Designing a helical minibinder against L-fucose mutarotase

The target is an L-fucose mutarotase from Acidobacteriota, and the site used here poses a mixed chemical problem. Much of it is one helix whose exposed face offers acids and glutamines, with prolines near its start and a tryptophan and a lysine at its end. Beyond it runs a loop rich in proline and lysine. A binder has to cover the greasy patches without stranding the polar groups between them. The effects described here were worked out by computer, from modelled structures and interface scores; nothing was measured at the bench.

Target sequence: MKKSAPKKSRVSKKNKRYCLTLDLKNDPKLIAEYKKYHEKIWPEITRSITGSGIVDLEIYLLGTRMFMIMEVNGKFSFEAKSKADESNPKVQEWEQLMWKFQQPLPQAKPGQKWMLMDRIFKLES

Starting design: SEEEELFREASRLFRELAEKVAKGDKESVERILEEIIRLMKEMLKKGNFELVEILAQAYDSHVDQATRVNPEFKLKRFSEEELIEALKQ

Predicted complex (target, then binder):
């Protein structure tokens, strides 16, 4: 009779969550066009996102204010994503196209668009 | 491709532009903007009108943001007239 293997102790590794915000230019035609680009996102952009360790990403819009929530695994870092994007021509083309629609927030530094939001409360269980 | 290479170069210039704007380096900002215009004119000569429109819109957005940070630089938006003049040469 074979002994069963000891139970494997598992440490659950939680994905991290990041929330970002950005505005759209206040032009209904541009807003509609922006939404249309996100109905059928370029496959190269999807591959870039998933390849960087982003396991889920949603963008919400209220008026001209956008909110992005991302869930990332242990592969992800903002620095690594940024460097990969800089060397990816399709990502660069997409980012330049997005400038047509996106409006940086007043507190954005030069060249900055999506801004990371601080978490000011988390309900602990 | 040549188009991908031009977008990569333009993106690098926009990143450098942001750095020089943050440092208040007017001379570098003006030089970088001239270089971006040169790339757009090169793309126009090759017939890449859609890509130039994308870059021209990005250019103006970057100028608007830079003007908010350094209004004394008196930066000018890229004009459609500059594109037309480049096509005549």
């Amino acid at each position: 009779m074979k002994k069963s293997a000891p139970k494997k102790s598992r440490v659950s590794k939680k994905n991290k969550r990041y929330c970002l915000t950005l505005d759209l230019k206040n032009d209904p035609k541009l807003i509609a066009e922006y939404k249309k680009y996100h109905e059928k996102i370029w496959p190269e952009i999807t591959r870039s996102i998933t390849g960087s360790g982003i396991v889920d990403l949603e963008i919400y819009l209220l008026g001209t204010r956008m909110f992005m929530i991302m869930e990332v695994n242990g592969k992800f870092s903002f620095e690594a994503k940024s460097k990969a994007d800089e060397s990816n021509p399709k990502v660069q083309e997409w980012e330049q196209l997005m400038w047509k629609f996106q409006q940086p927030l007043p507190q954005a530094k030069p060249g900055q668009k999506w801004m990371l939001m601080d978490r000011i409360f988390k309900l602990e269980s | 491709s040549e188009e991908e290479e031009l977008f990569r170069e333009a993106s690098r210039l926009f990143r450098e532009l942001a750095e020089k704007v943050a440092k208040g380096d007017k001379e570098s900002v003006e030089r970088i903007l001239e270089e971006i215009i040169r790339l757009m004119k090169e793309m126009l000569k090759k017939g890449n009108f859609e890509l130039v429109e994308i870059l021209a819109q990005a250019y103006d957005s970057h100028v608007d943001q830079a003007t908010r940070v350094n209004p004394e630089f008196k930066l000018k938006r890229f004009s459609e007239e500059e594109l037309i003049e480049a096509l005549k040469q």

The binder is a small helical protein that uses two of its helices. Helix 1 runs along target residues E86 to Q96 and reaches P110 in the loop. Helix 3 covers Q96 to K100 and the loop from P104 to Q112. Each variant is compared with the working design, the best so far, and its swaps are kept only if the calculation favors them.

The first variant is H62M. H62, on helix 3, packs against the target's W99. The swap makes the binder far less likely to bind, by the model. No trustworthy placement of M62 emerges, so its contacts can't be read; losing a polar, aromatic side chain beside W99 may be part of the cause.

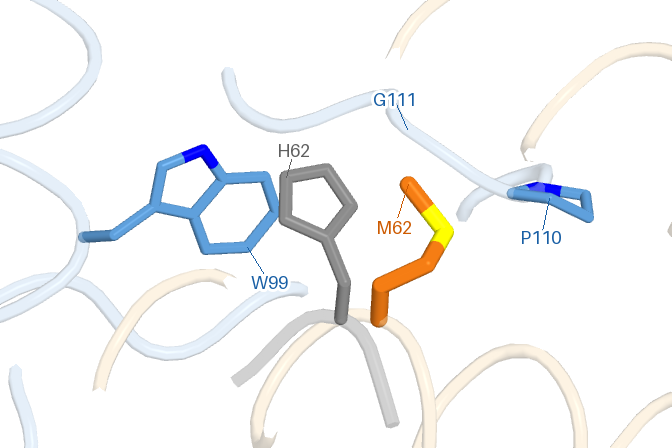
Close-up of H62M, with the old side chain in gray, the new one in orange and target residues W99, P110 and G111 in blue. Here and below, any dashes link polar atoms that lie close in one sampled model; only those that persist from model to model count as bonds in the text.

Next comes L55K, also on helix 3, where L55 rests on the target's Q96. Predicted binding is greatly reduced, and again the model settles on no reliable pose. A likely reason is that a charged lysine is costly where a greasy leucine was covered.

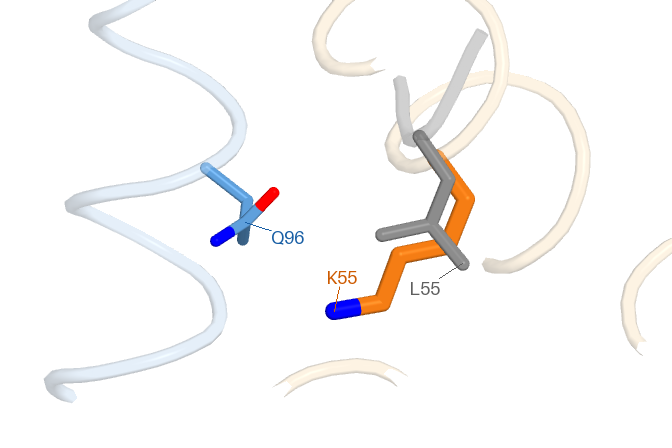
Close-up of L55K, with target residue Q96.

On helix 1, F7 lies against the target's E93 and Q96, and the next variant is F7H. It is disfavored by the calculation, plainly but not drastically. H7 keeps E93 and loses Q96, and the more polar ring probably gives up some hydrophobic contact.

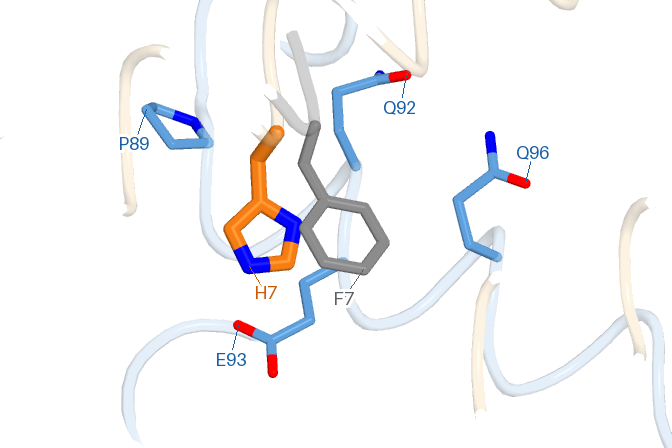
Close-up of F7H, with target residues P89, Q92, E93 and Q96.

V21 sits further along helix 1, against the target's P110. The swap V21I adds a single carbon, and the variant is less likely to bind, by the model. I21 still touches P110, but the hydrogen bond from the binder's S61 to the target's K25 disappears. The extra bulk may fit poorly, though the contacts don't settle it.

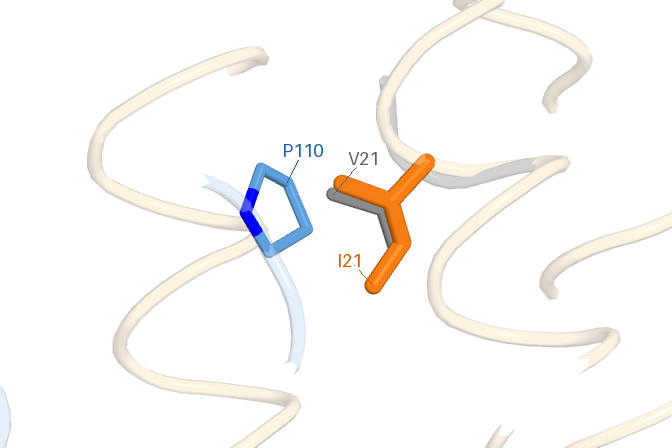
Close-up of V21I, with target residue P110.

Three swaps then arrive together, E4K/S11Y/A58Y. On helix 1, E4 touches the target's P89 and S11 packs on and hydrogen-bonds to Q92; on helix 3, A58 sits against W99. Together they are predicted to weaken binding severely. With no dependable pose, the damage can't be assigned to any one swap, but two small residues becoming tyrosines suggests crowding.

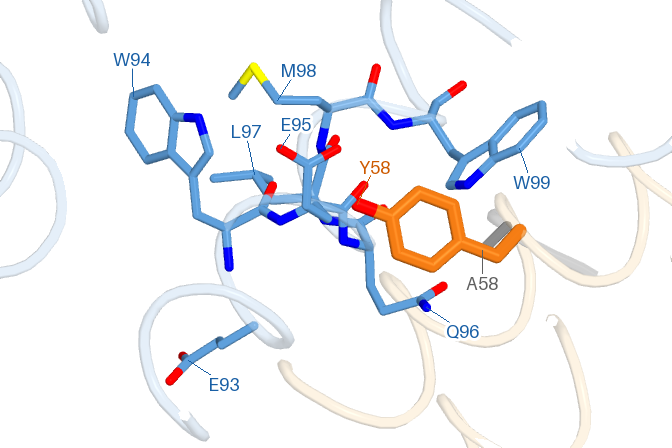
Close-up of A58Y, the variant laid onto the earlier design's pose, with target residues E93 through W99.

F14R replaces a helix 1 phenylalanine that packs on the target's Q96. Predicted binding falls a long way, and the model can't place the new interface with any confidence. A charge in place of a large hydrophobic ring is the probable trouble.

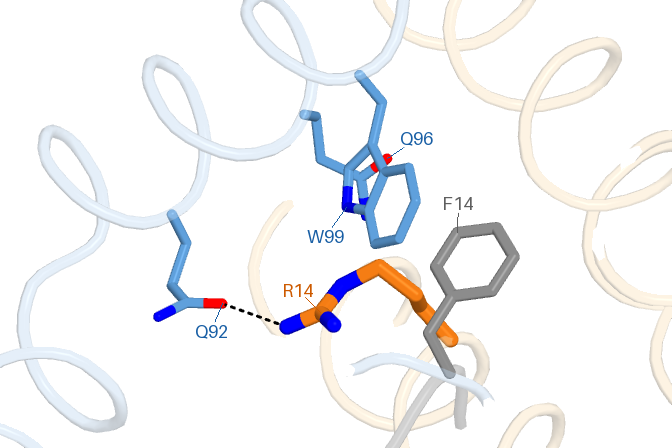
Close-up of F14R, with target residues Q92, Q96 and W99.

Position 7 returns with F7I, replacing the same phenylalanine against the target's E93 and Q96. This time predicted binding is improved, and F7I enters the working design. I7 touches P89, Q92 and E93, giving up Q96, while the binder's Q65 loses a hydrogen bond to the backbone of the target's Q112. The gain probably reflects a side chain that stays hydrophobic but is more compact than phenylalanine.

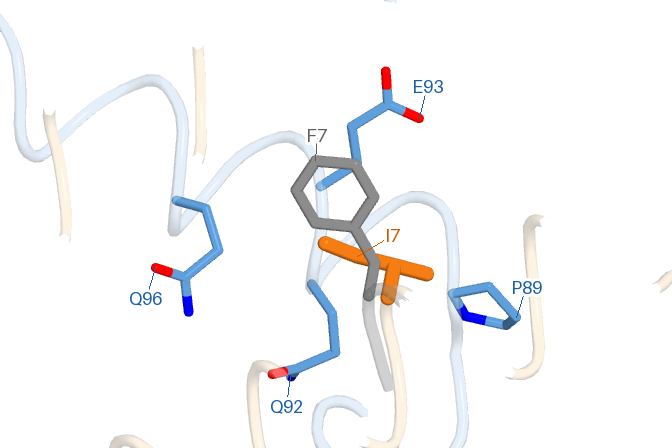
Close-up of F7I, with target residues P89, Q92, E93 and Q96.

With I7 in place, S11 hydrogen-bonds to both Q92 and Q96 of the target, and R15 forms a salt bridge with E86 and a hydrogen bond to Q92. The variant S11M/R15L/V21M changes both, along with V21 at P110. It is far less likely to bind, by the model. M11 packs on Q92 and Q96, L15 on E86 and M21 on P110, so touch survives while the polar bonds of S11 and R15 do not. That loss is a plausible cause, though the three swaps can't be separated.

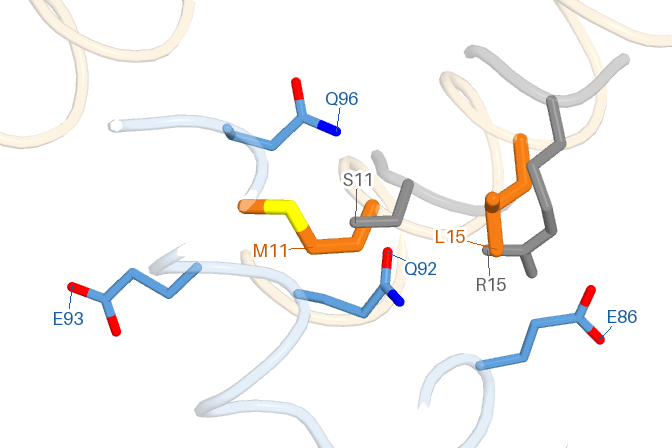
Close-up of S11M and R15L, with target residues E86, Q92, E93 and Q96.

S11F tests position 11 alone, replacing the serine that bonds to the target's Q92 and Q96. The calculation strongly disfavors it. F11 packs on E86 and Q92 but makes neither hydrogen bond, and R15 loses its bond to Q92 as well. A bulky ring that can't satisfy the glutamines seems a poor trade.

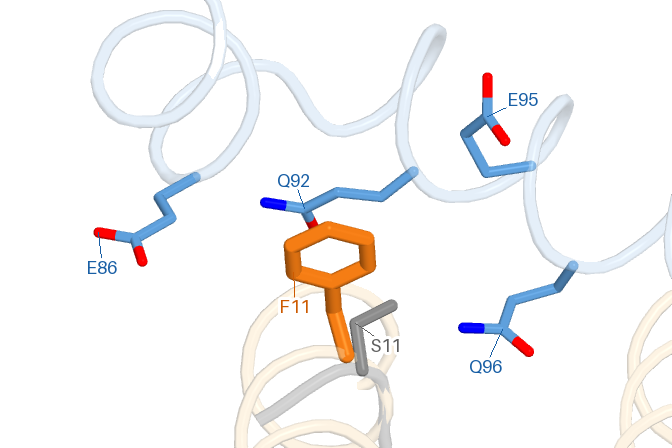
Close-up of S11F, with target residues E86, Q92, E95 and Q96.

On helix 3, S61 hydrogen-bonds to the target's K25 and to the backbone of W99, and it packs on W99. The variant S61D puts an acid there. Predicted binding drops sharply, even though D61 forms a salt bridge with K25, still touches W99, and R68 gains a hydrogen bond to the backbone of the target's A108. The contacts don't explain the result; the cost of burying a charge could outweigh the new salt bridge.

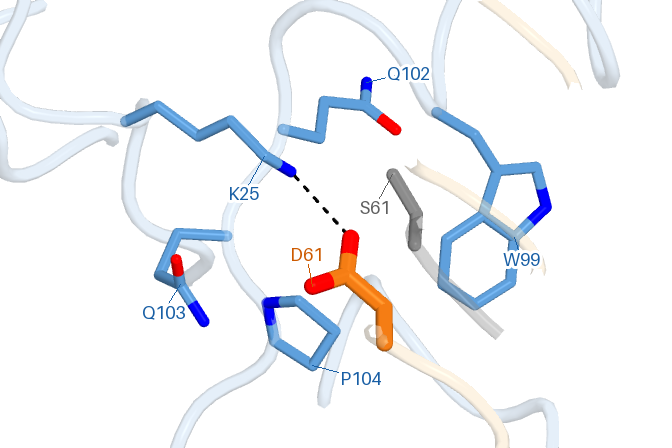
Close-up of S61D, with target residues K25, W99, Q102, Q103 and P104.

The next variant is E4G/R8L/H62Q. E4 touches the target's P89, R8 only grazes E86, and H62 packs on W99. The combination is predicted to strengthen binding by a large margin, and all three swaps are carried forward. G4 has little contact left with P89, L8 now packs on S87, P89 and Q92, and Q62 keeps its place on W99. Leucine's added hydrophobic contact is an attractive explanation, but nothing here isolates it from the other two swaps.

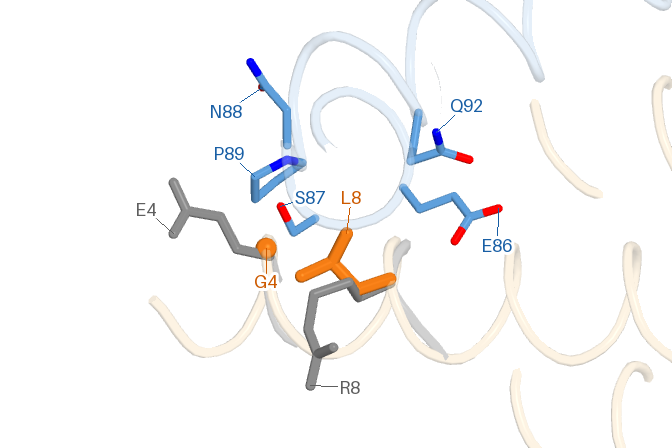
Close-up of R8L and E4G, with target residues E86, S87, N88, P89 and Q92.

F14L/E50R/R77K follows. F14 packs on the target's Q96, while E50 on helix 3 and R77 in a loop have no lasting contact with the target. By the model, this variant is much less likely to bind. L14 still touches Q96; R50 pairs with the target's E93 but sits near K90, a like charge; K77 touches nothing; and L55 loses its contact with Q96. The smaller side chain at 14 may leave a gap, but the blame can't be divided.

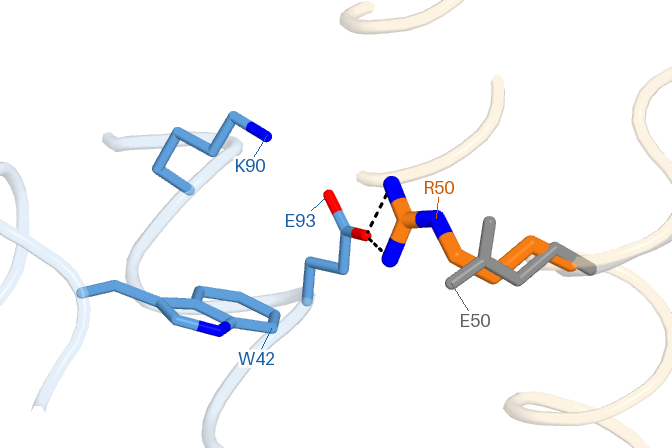
Close-up of E50R, with target residues W42, K90 and E93.

S61G/T67N/V69Y changes three helix 3 positions: S61 with its bonds to the target's K25 and W99, T67 with no steady target contact, and V69 against P110. Predicted binding is essentially unchanged, so the working design stands. G61 makes neither hydrogen bond and scarcely meets W99, N67 remains uninvolved, and Y69 still packs on P110. Either S61's bonds matter little, or another swap compensates for them.

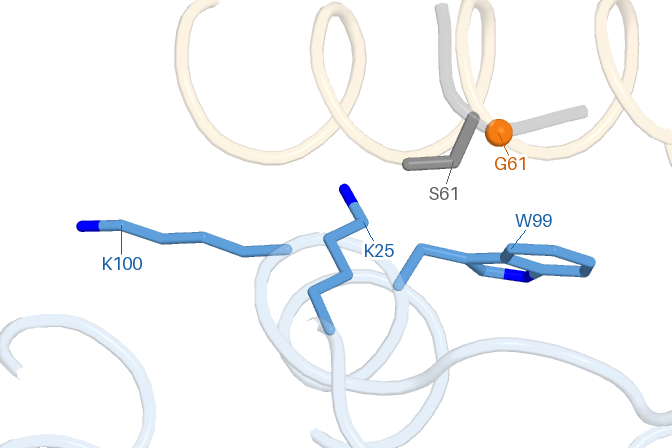
Close-up of S61G, with target residues K25, W99 and K100.

The variant F14Q/R15Y/S61L alters the ring on the target's Q96, the salt bridge to E86, and the serine near K25 and W99. It is predicted to weaken binding badly. Q14 hydrogen-bonds to Q96, Y15 packs on E86 without the salt bridge, and L61 packs on W99 and P104. Elsewhere, I7 loses P89 and A22 loses P110. Lost hydrophobic cover and lost charge pairing could both contribute.

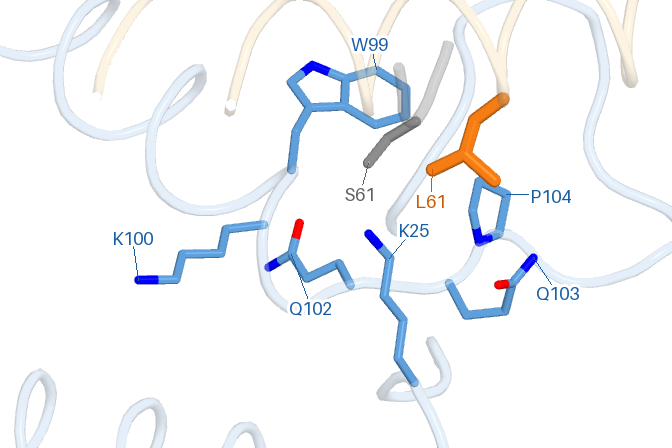
Close-up of S61L, with target residues K25, W99, K100, Q102, Q103 and P104.

A58L is a single swap at the alanine that touches the target's Q96 and W99. Binding becomes far less likely, by the model. L58 still packs on W99, but I7 loses P89, F14 loses Q96 and Q57 loses K100. The larger side chain probably disturbs the close approach of the helices.

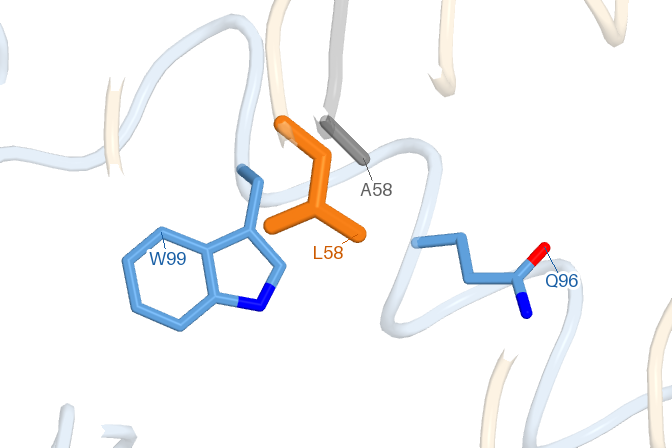
Close-up of A58L, with target residues Q96 and W99.

The last variant is Q57G, which removes a helix 3 side chain that packs on the target's K100. The calculation sees practically no difference, and the working design is kept. G57 has no steady contact with the target, so the lost one appears to contribute little.

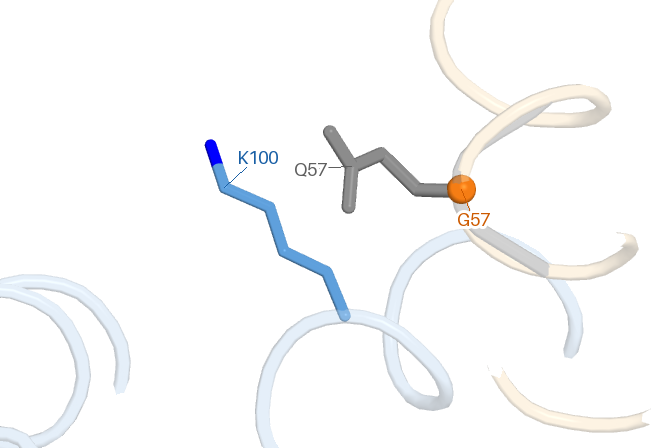
Close-up of Q57G, with target residue K100.

The overall best is therefore the design carrying E4G, F7I, R8L and H62Q, predicted to be far more likely to bind than the starting design.

Final design: SEEGELILEASRLFRELAEKVAKGDKESVERILEEIIRLMKEMLKKGNFELVEILAQAYDSQVDQATRVNPEFKLKRFSEEELIEALKQ

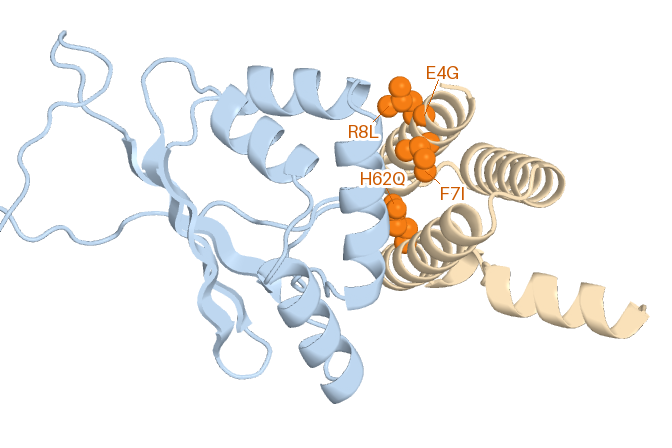
The whole final complex, with the target in pale blue, the binder in pale orange, and the side chains that differ from the start as orange spheres.

What the predictions favor is a binder that matches each patch of this target in kind. Facing P89, Q92 and E93, position 7 prefers a compact aliphatic side chain to phenylalanine or histidine; leucine at 8 belongs to a favorable combination, though its own share is unknown. Position 11 wants a small polar residue that can bond to Q92 and Q96, and every larger replacement tried there goes with a steep predicted loss. Around Q96, positions 14 and 55 look best hydrophobic: arginine at 14 and lysine at 55 are each strongly disfavored alone, while leucine and glutamine at 14 fail only in company. Keeping R15 opposite E86 is sensible, though its replacements were never tested alone. Beside W99, position 58 needs to stay small, and 62 tolerates histidine or, in combination, glutamine, but not methionine. Position 61 is best kept free of an acid; serine serves, and glycine passes in company. Against P110, valine at 21 is preferred to isoleucine, while 69 may accept a tyrosine. The main things to avoid are extra bulk where the helices come close and charge where the binder's hydrophobic side chains are covered.